# A minibinder against a bacterial GCN5-related N-acetyltransferase

Target sequence: MSITWTETLDNIDWEGLSHLYVVAPLGYKSADLLQRAFSNSYAHCFAWADGRVIGVGRVIGDGCDVAYLGDVAVHPDFQGQGLGKQIVQKLIDRSQGHRKILLYANPGKEAFYERFGFRRMKTAMAIFENEQWAAENGIVE

Starting binder, 68 residues: MIKLLEKTEVERGKVKYYLYRYMEKGKEKYLFVIVDNGELPAAFLLNKREYEKLKKAVKDGKFEYLPQ

All structures and binding effects here were computed, not measured.

The site centred on the target's His19, Val22 and Val23 and the following loop, Pro25 to Tyr28. The binder laid two strands against this patch, and its helix reached a second target loop carrying His75, Pro76, Asp77 and Gln79. Its C-terminal tail ran between the target's Tyr28 and Trp133. Each design was built on the best so far, the incumbent.

## The helix and the start of the tail

Compared with the incumbent, the design carrying Glu50Asp and Phe63Met showed a predicted loss of affinity. The binder's Glu50 had packed against the target's Val23 and hydrogen-bonded to His75, while Phe63 had rested on target Val22, Gly27 and Tyr28. Shorter reach or the missing ring may have mattered, but the variant could not be placed reliably.

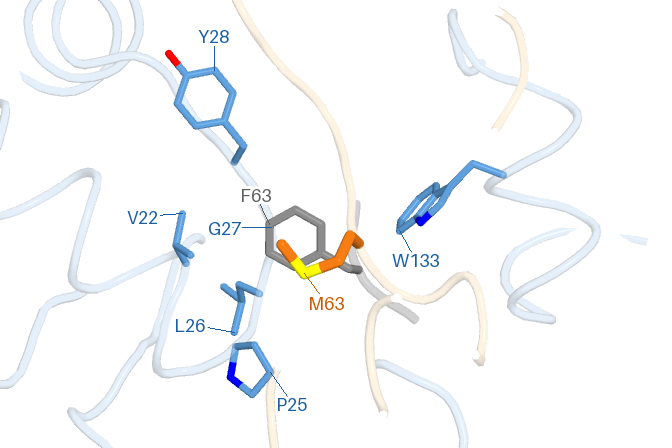
Phe63Met near target Val22 and Tyr28, with the old side chain gray, the new one orange and target residues blue. The close-ups each come from a single predicted structure, whose polar contacts are dashed; only those that persist from model to model count as bonds in the text.

Ala42Val, Arg49Lys, Phe63Trp and Glu64Ser together gave a weaker predicted binder. Val42 still met the target's Tyr28, Lys49 kept the salt bridge to target Asp77, and Trp63 added contact with target Pro25 and a hydrogen bond to the Val22 backbone. Ser64, however, paired its backbone with target Tyr28 but no longer Leu26, a possible cost.

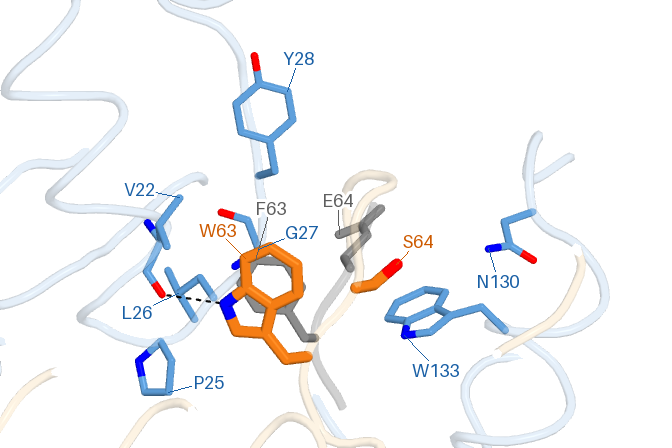
Phe63Trp and Glu64Ser beside target Val22, Leu26, Tyr28 and Trp133.

With Leu46Ala, Lys62Gln, Phe63Leu and Glu64Lys, modelled binding dropped sharply. The binder's Leu46 and Lys62 had only grazed the target, whereas Phe63 and Glu64 had held its Leu26–Tyr28 loop. That made the latter pair the likelier cause, though no trustworthy structure emerged to confirm it.

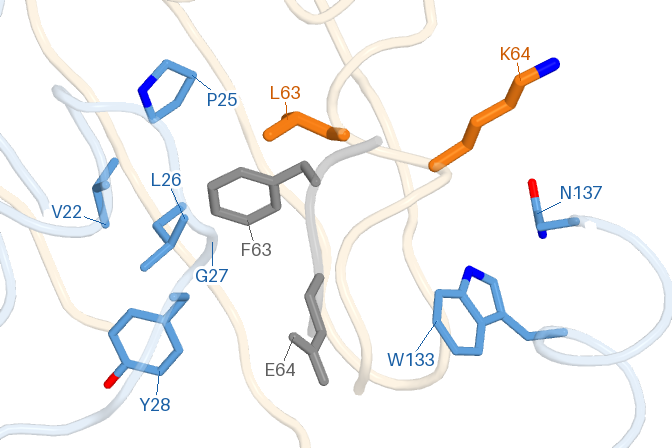
Phe63Leu and Glu64Lys near target Val22, Tyr28 and Trp133.

## The tip of the tail

The predicted effect of Pro67Ser was an improvement, and this design became the incumbent. Proline had only brushed the target's Glu129; serine hydrogen-bonded to it through both backbone and side chain. Serine offers an amide NH and a hydroxyl that proline lacks, both suited to an acidic partner, which probably explained the gain.

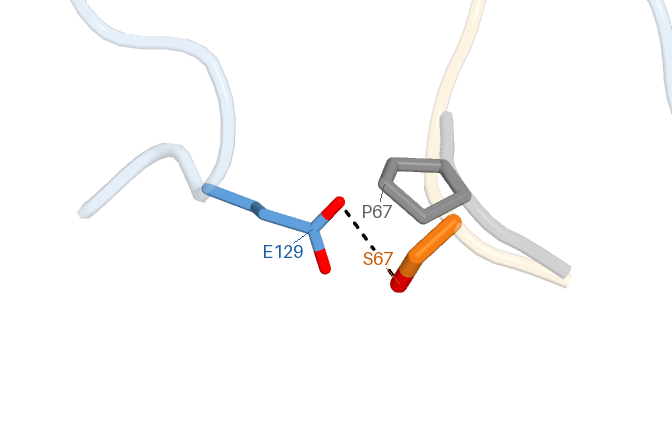
Pro67Ser beside target Glu129.

## The helix face and the His75 loop

Against the new incumbent, Glu50Leu with Leu66Gln showed a large loss of predicted affinity. Leu50 packed on the target's Val23, His75 and Pro76 but could not hydrogen-bond to His75. Gln66 exchanged packing on target Glu129 for backbone pairing with Tyr28. The binder also lost hydrogen bonds from Leu45 to target His19 and from Asn47 to target Asp77, and Phe63 left target Leu26. Hydrophobic contact apparently did not compensate for the lost polar ones.

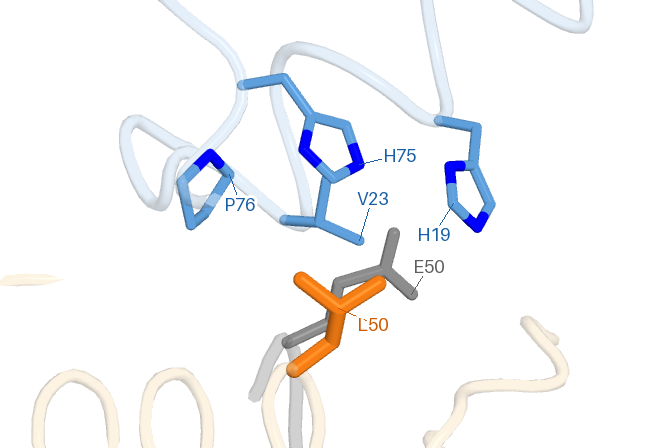
Glu50Leu among target His19, Val23, His75 and Pro76.

Arg49Val gave a comparable predicted binder, and the incumbent stayed. Arginine had formed a salt bridge with the target's Asp77, packed on that loop and hydrogen-bonded to the Pro76 backbone; valine hardly reached either residue. These contacts evidently contributed little overall, perhaps because water competes well for exposed charges.

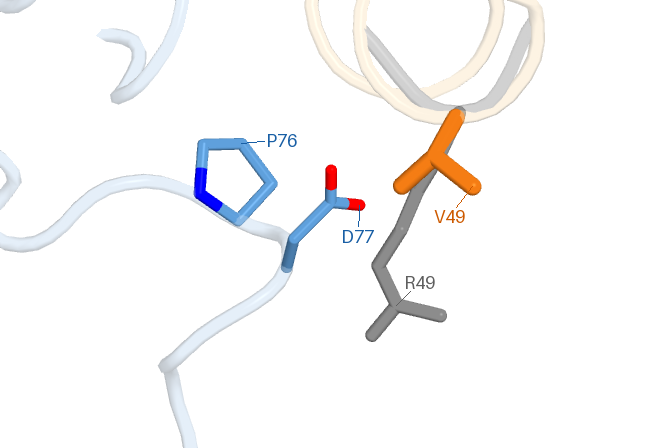
Arg49Val opposite target Pro76 and Asp77.

## The strands and tail around Val22 and Tyr28

When Phe32Met, Gly61Ala, Phe63Tyr and Gln68Tyr were combined, modelled binding fell steeply. Both binder phenylalanines had packed on the target's Val22. The Gly61 backbone had hydrogen-bonded to target Trp133 and Asn137, and Gln68 to target Ser30. Altered packing or a stiffer loop could have been responsible, but the variant's position was too uncertain to tell.

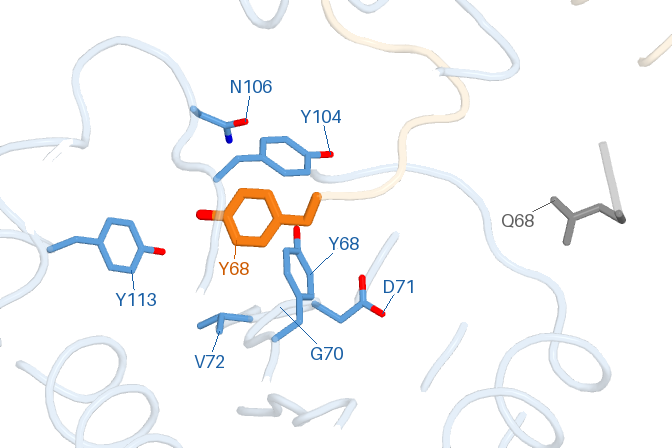
Gln68Tyr, with the variant laid onto the earlier design's pose, near target Tyr68, Asp71 and Tyr104.

The computed effect of Phe44Lys with Glu64Ile was a large reduction. The binder's Phe44 had bridged the target's His19, Val22 and Tyr28, a largely nonpolar surface ill suited to a charge. Isoleucine might also have disturbed the backbone pairing that Glu64 made with the target loop. No dependable complex was obtained, so both explanations remained inferences.

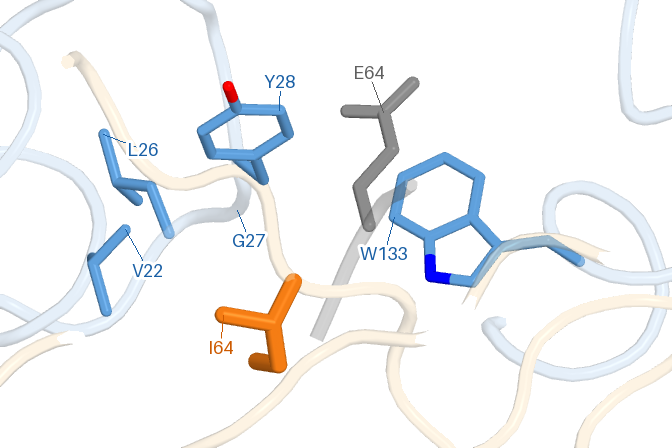
Glu64Ile, with the variant laid onto the earlier design's pose, near target Leu26, Tyr28 and Trp133.

## The rim and the Trp133 side

Relative to the incumbent, the design with Lys7Glu, Pro41Lys, Leu46Met and Lys62Ser gained predicted affinity, and all four mutations were carried forward. Met46 packed on the target's Val23, which leucine had only skimmed. Ser62 kept a backbone hydrogen bond to target Trp133, Lys41 stayed marginal, and Glu7 made no lasting contact. The binder's Leu66 gained backbone pairing with target Tyr28, while Asn47 lost its bond to target Asp77 and Arg49 and Gln68 shed some packing. Flexible methionine may have fitted better, but no mutation was isolated.

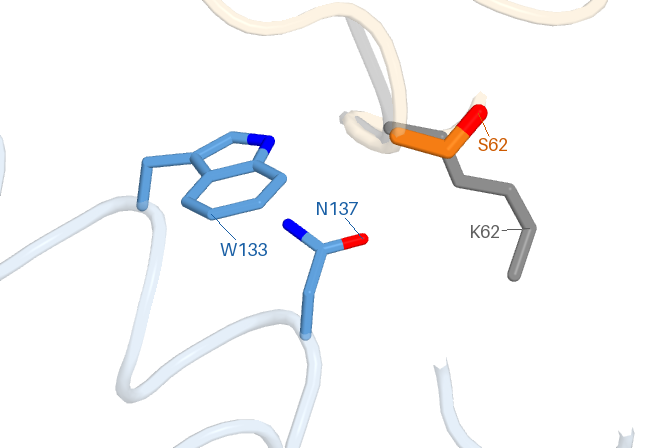
Lys62Ser beside target Trp133 and Asn137.

Met1Gly with Leu66Asn gave a stronger predicted binder and became the incumbent. Binder position 1 had no stable target contact in either form. Leu66 had paired with the target's Tyr28 backbone and packed on Lys29, whereas Asn66 lay loosely by target Glu129 and Asn130. The contacts did not explain the gain.

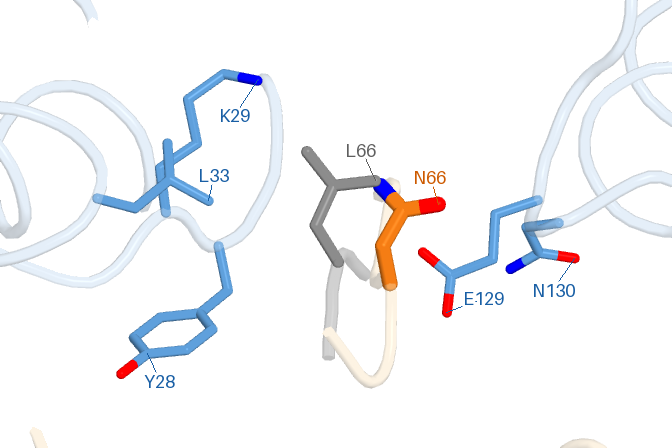
Leu66Asn among target Tyr28, Lys29, Glu129 and Asn130.

With Tyr22Phe, Arg49Lys, Ala57Gln and Asn66Phe, modelled binding dropped heavily. Binder position 22 stayed clear of the target. Lys49 traded the salt bridge with target Asp77 for contacts with Pro76, Gln57 added a hydrogen bond to the target's Pro25 backbone, and Phe66 packed on target Asn130 and Trp133. Meanwhile the binder's Phe63 lost target Leu26. Since the salt bridge had seemed dispensable, the larger side chains at 57 and 66 may have displaced the tail.

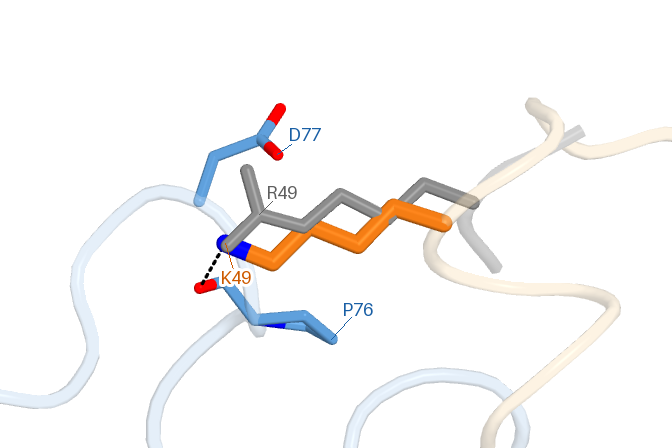
Arg49Lys opposite target Pro76 and Asp77.

The predicted effect of Ala42Leu, Glu50Gln, Ser62Asn and Glu64Arg was a large reduction. Leu42 reached the target's Val22 as well as Tyr28, but the binder's Phe44 lost both and moved toward target Val23, suggesting crowding. Gln50 lost target His75, Asn62 lost the bond to target Trp133, and Leu45 lost its bond to target His19. Arg64 kept its backbone pairing and hydrogen-bonded to target Tyr104, but this and other new contacts apparently could not offset the disturbed centre.

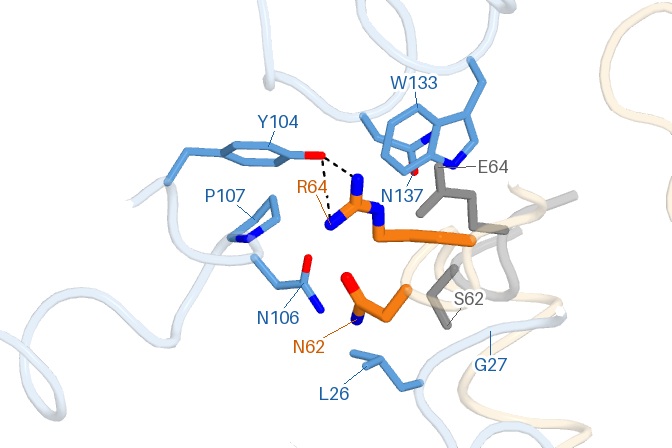
Glu64Arg and Ser62Asn near target Leu26, Tyr104 and Trp133.

Compared with the incumbent, Gln68Asp showed essentially no change in predicted affinity and was not kept. Glutamine had packed on the target's Glu129, while aspartate made no persistent contact. That terminal packing seemed to matter little.

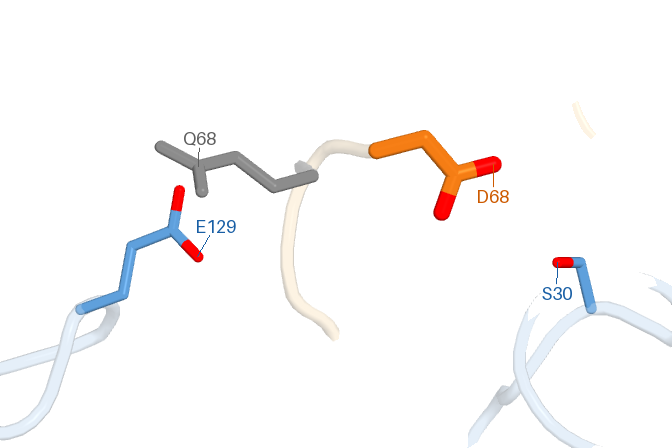
Gln68Asp near target Ser30 and Glu129.

## The surface from His19 to Tyr28

Leu45Pro with Glu50Lys gave a far weaker predicted binder, with no reliable placement on the target. The binder's Leu45 backbone had hydrogen-bonded to the target's His19, and proline both lacks an NH and tends to distort strands. Lysine reversed the charge facing target His75. Either mutation could have accounted for the loss.

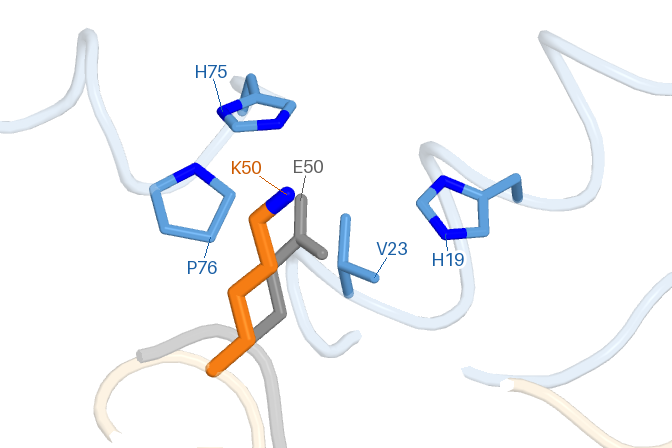
Glu50Lys near target His19, Val23, His75 and Pro76.

With Arg49Gln and Phe63Leu, modelled binding fell markedly. Gln49 gave up the salt bridge to the target's Asp77. Leu63 touched only target Gly27, losing Val22, Leu26 and Tyr28. The binder's Lys41 and Asn66 gained hydrogen bonds to target Tyr28, while Tyr65 lost its bond to target Asn130. Because valine had been tolerated at 49, the missing aromatic ring was the likelier cause.

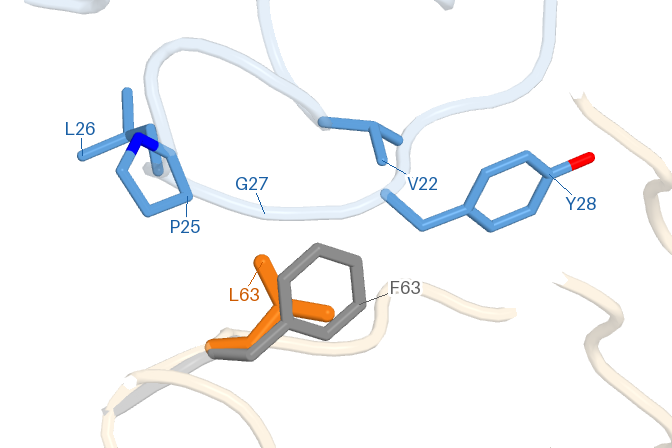
Phe63Leu against target Val22 and the loop from Pro25 to Tyr28.

The computed effect of Ile34Lys with Tyr65Met was a reduction. Lys34 still packed on the target's Tyr28 but brought a charge beside it. Met65 kept the backbone bond to target Asn130 but left Tyr28, which the binder's Tyr17 and Phe32 now touched. The binder's Met46, Leu54 and Ser62 lost target Val23, Val22 and Trp133, respectively. Poorer packing around that tyrosine may have shifted the whole interface.

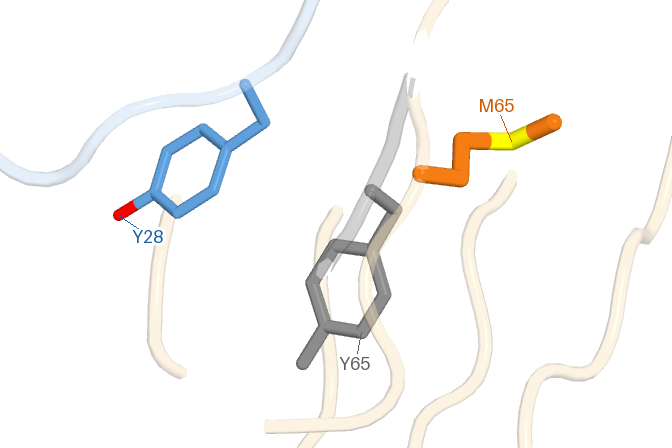
Tyr65Met beside target Tyr28.

## The best design

The best design carried Met1Gly, Lys7Glu, Pro41Lys, Leu46Met, Lys62Ser, Leu66Asn and Pro67Ser. It was predicted to bind far better than the start, with a confidently modelled interface.

Its sequence: GIKLLEETEVERGKVKYYLYRYMEKGKEKYLFVIVDNGELKAAFLMNKREYEKLKKAVKDGSFEYNSQ

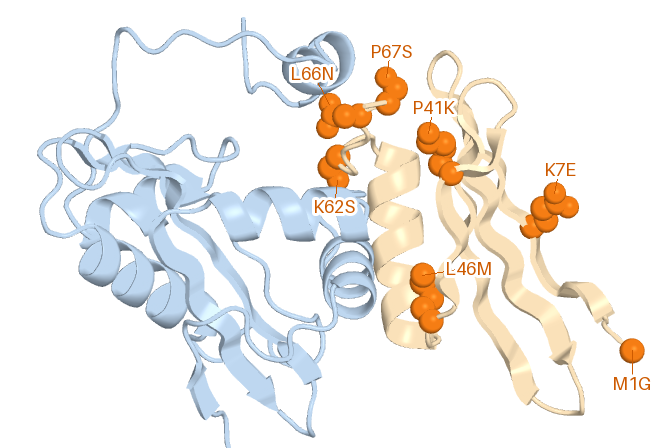
The whole final complex, with the target pale blue, the binder pale orange and side chains differing from the start as orange spheres.

## What the target wanted

The predictions favored hydrophobic cover over the target's Val22, Val23 and Tyr28. In the binder, this came from aromatic Phe32, Phe44, Phe63 and Tyr65, supported by Ile34, Met46 and Leu54, with small alanines at 42 and 57. They also favored Glu50 facing target His75, beside Lys53 bonding to target Gln79. Every design replacing Glu50 or Phe63 fared worse, although neither was changed alone.

Backbone hydrogen bonds tied binder Leu45 to target His19, binder Gly61 and Ser62 to target Trp133, binder Glu64 to target Leu26 and Tyr28, and binder Tyr65 to target Asn130. The clearest isolated gain came from a small hydrogen-bond donor, Ser67, facing target Glu129. Binder positions 49 and 68 each tolerated a substitution that gave up their contacts.

The predictions argued against lysine at binder positions 34 and 44, proline at 45 or 67, and extra bulk at 42 or 57, though most of this evidence came from combined mutations. New peripheral contacts did not rescue designs that loosened the central packing.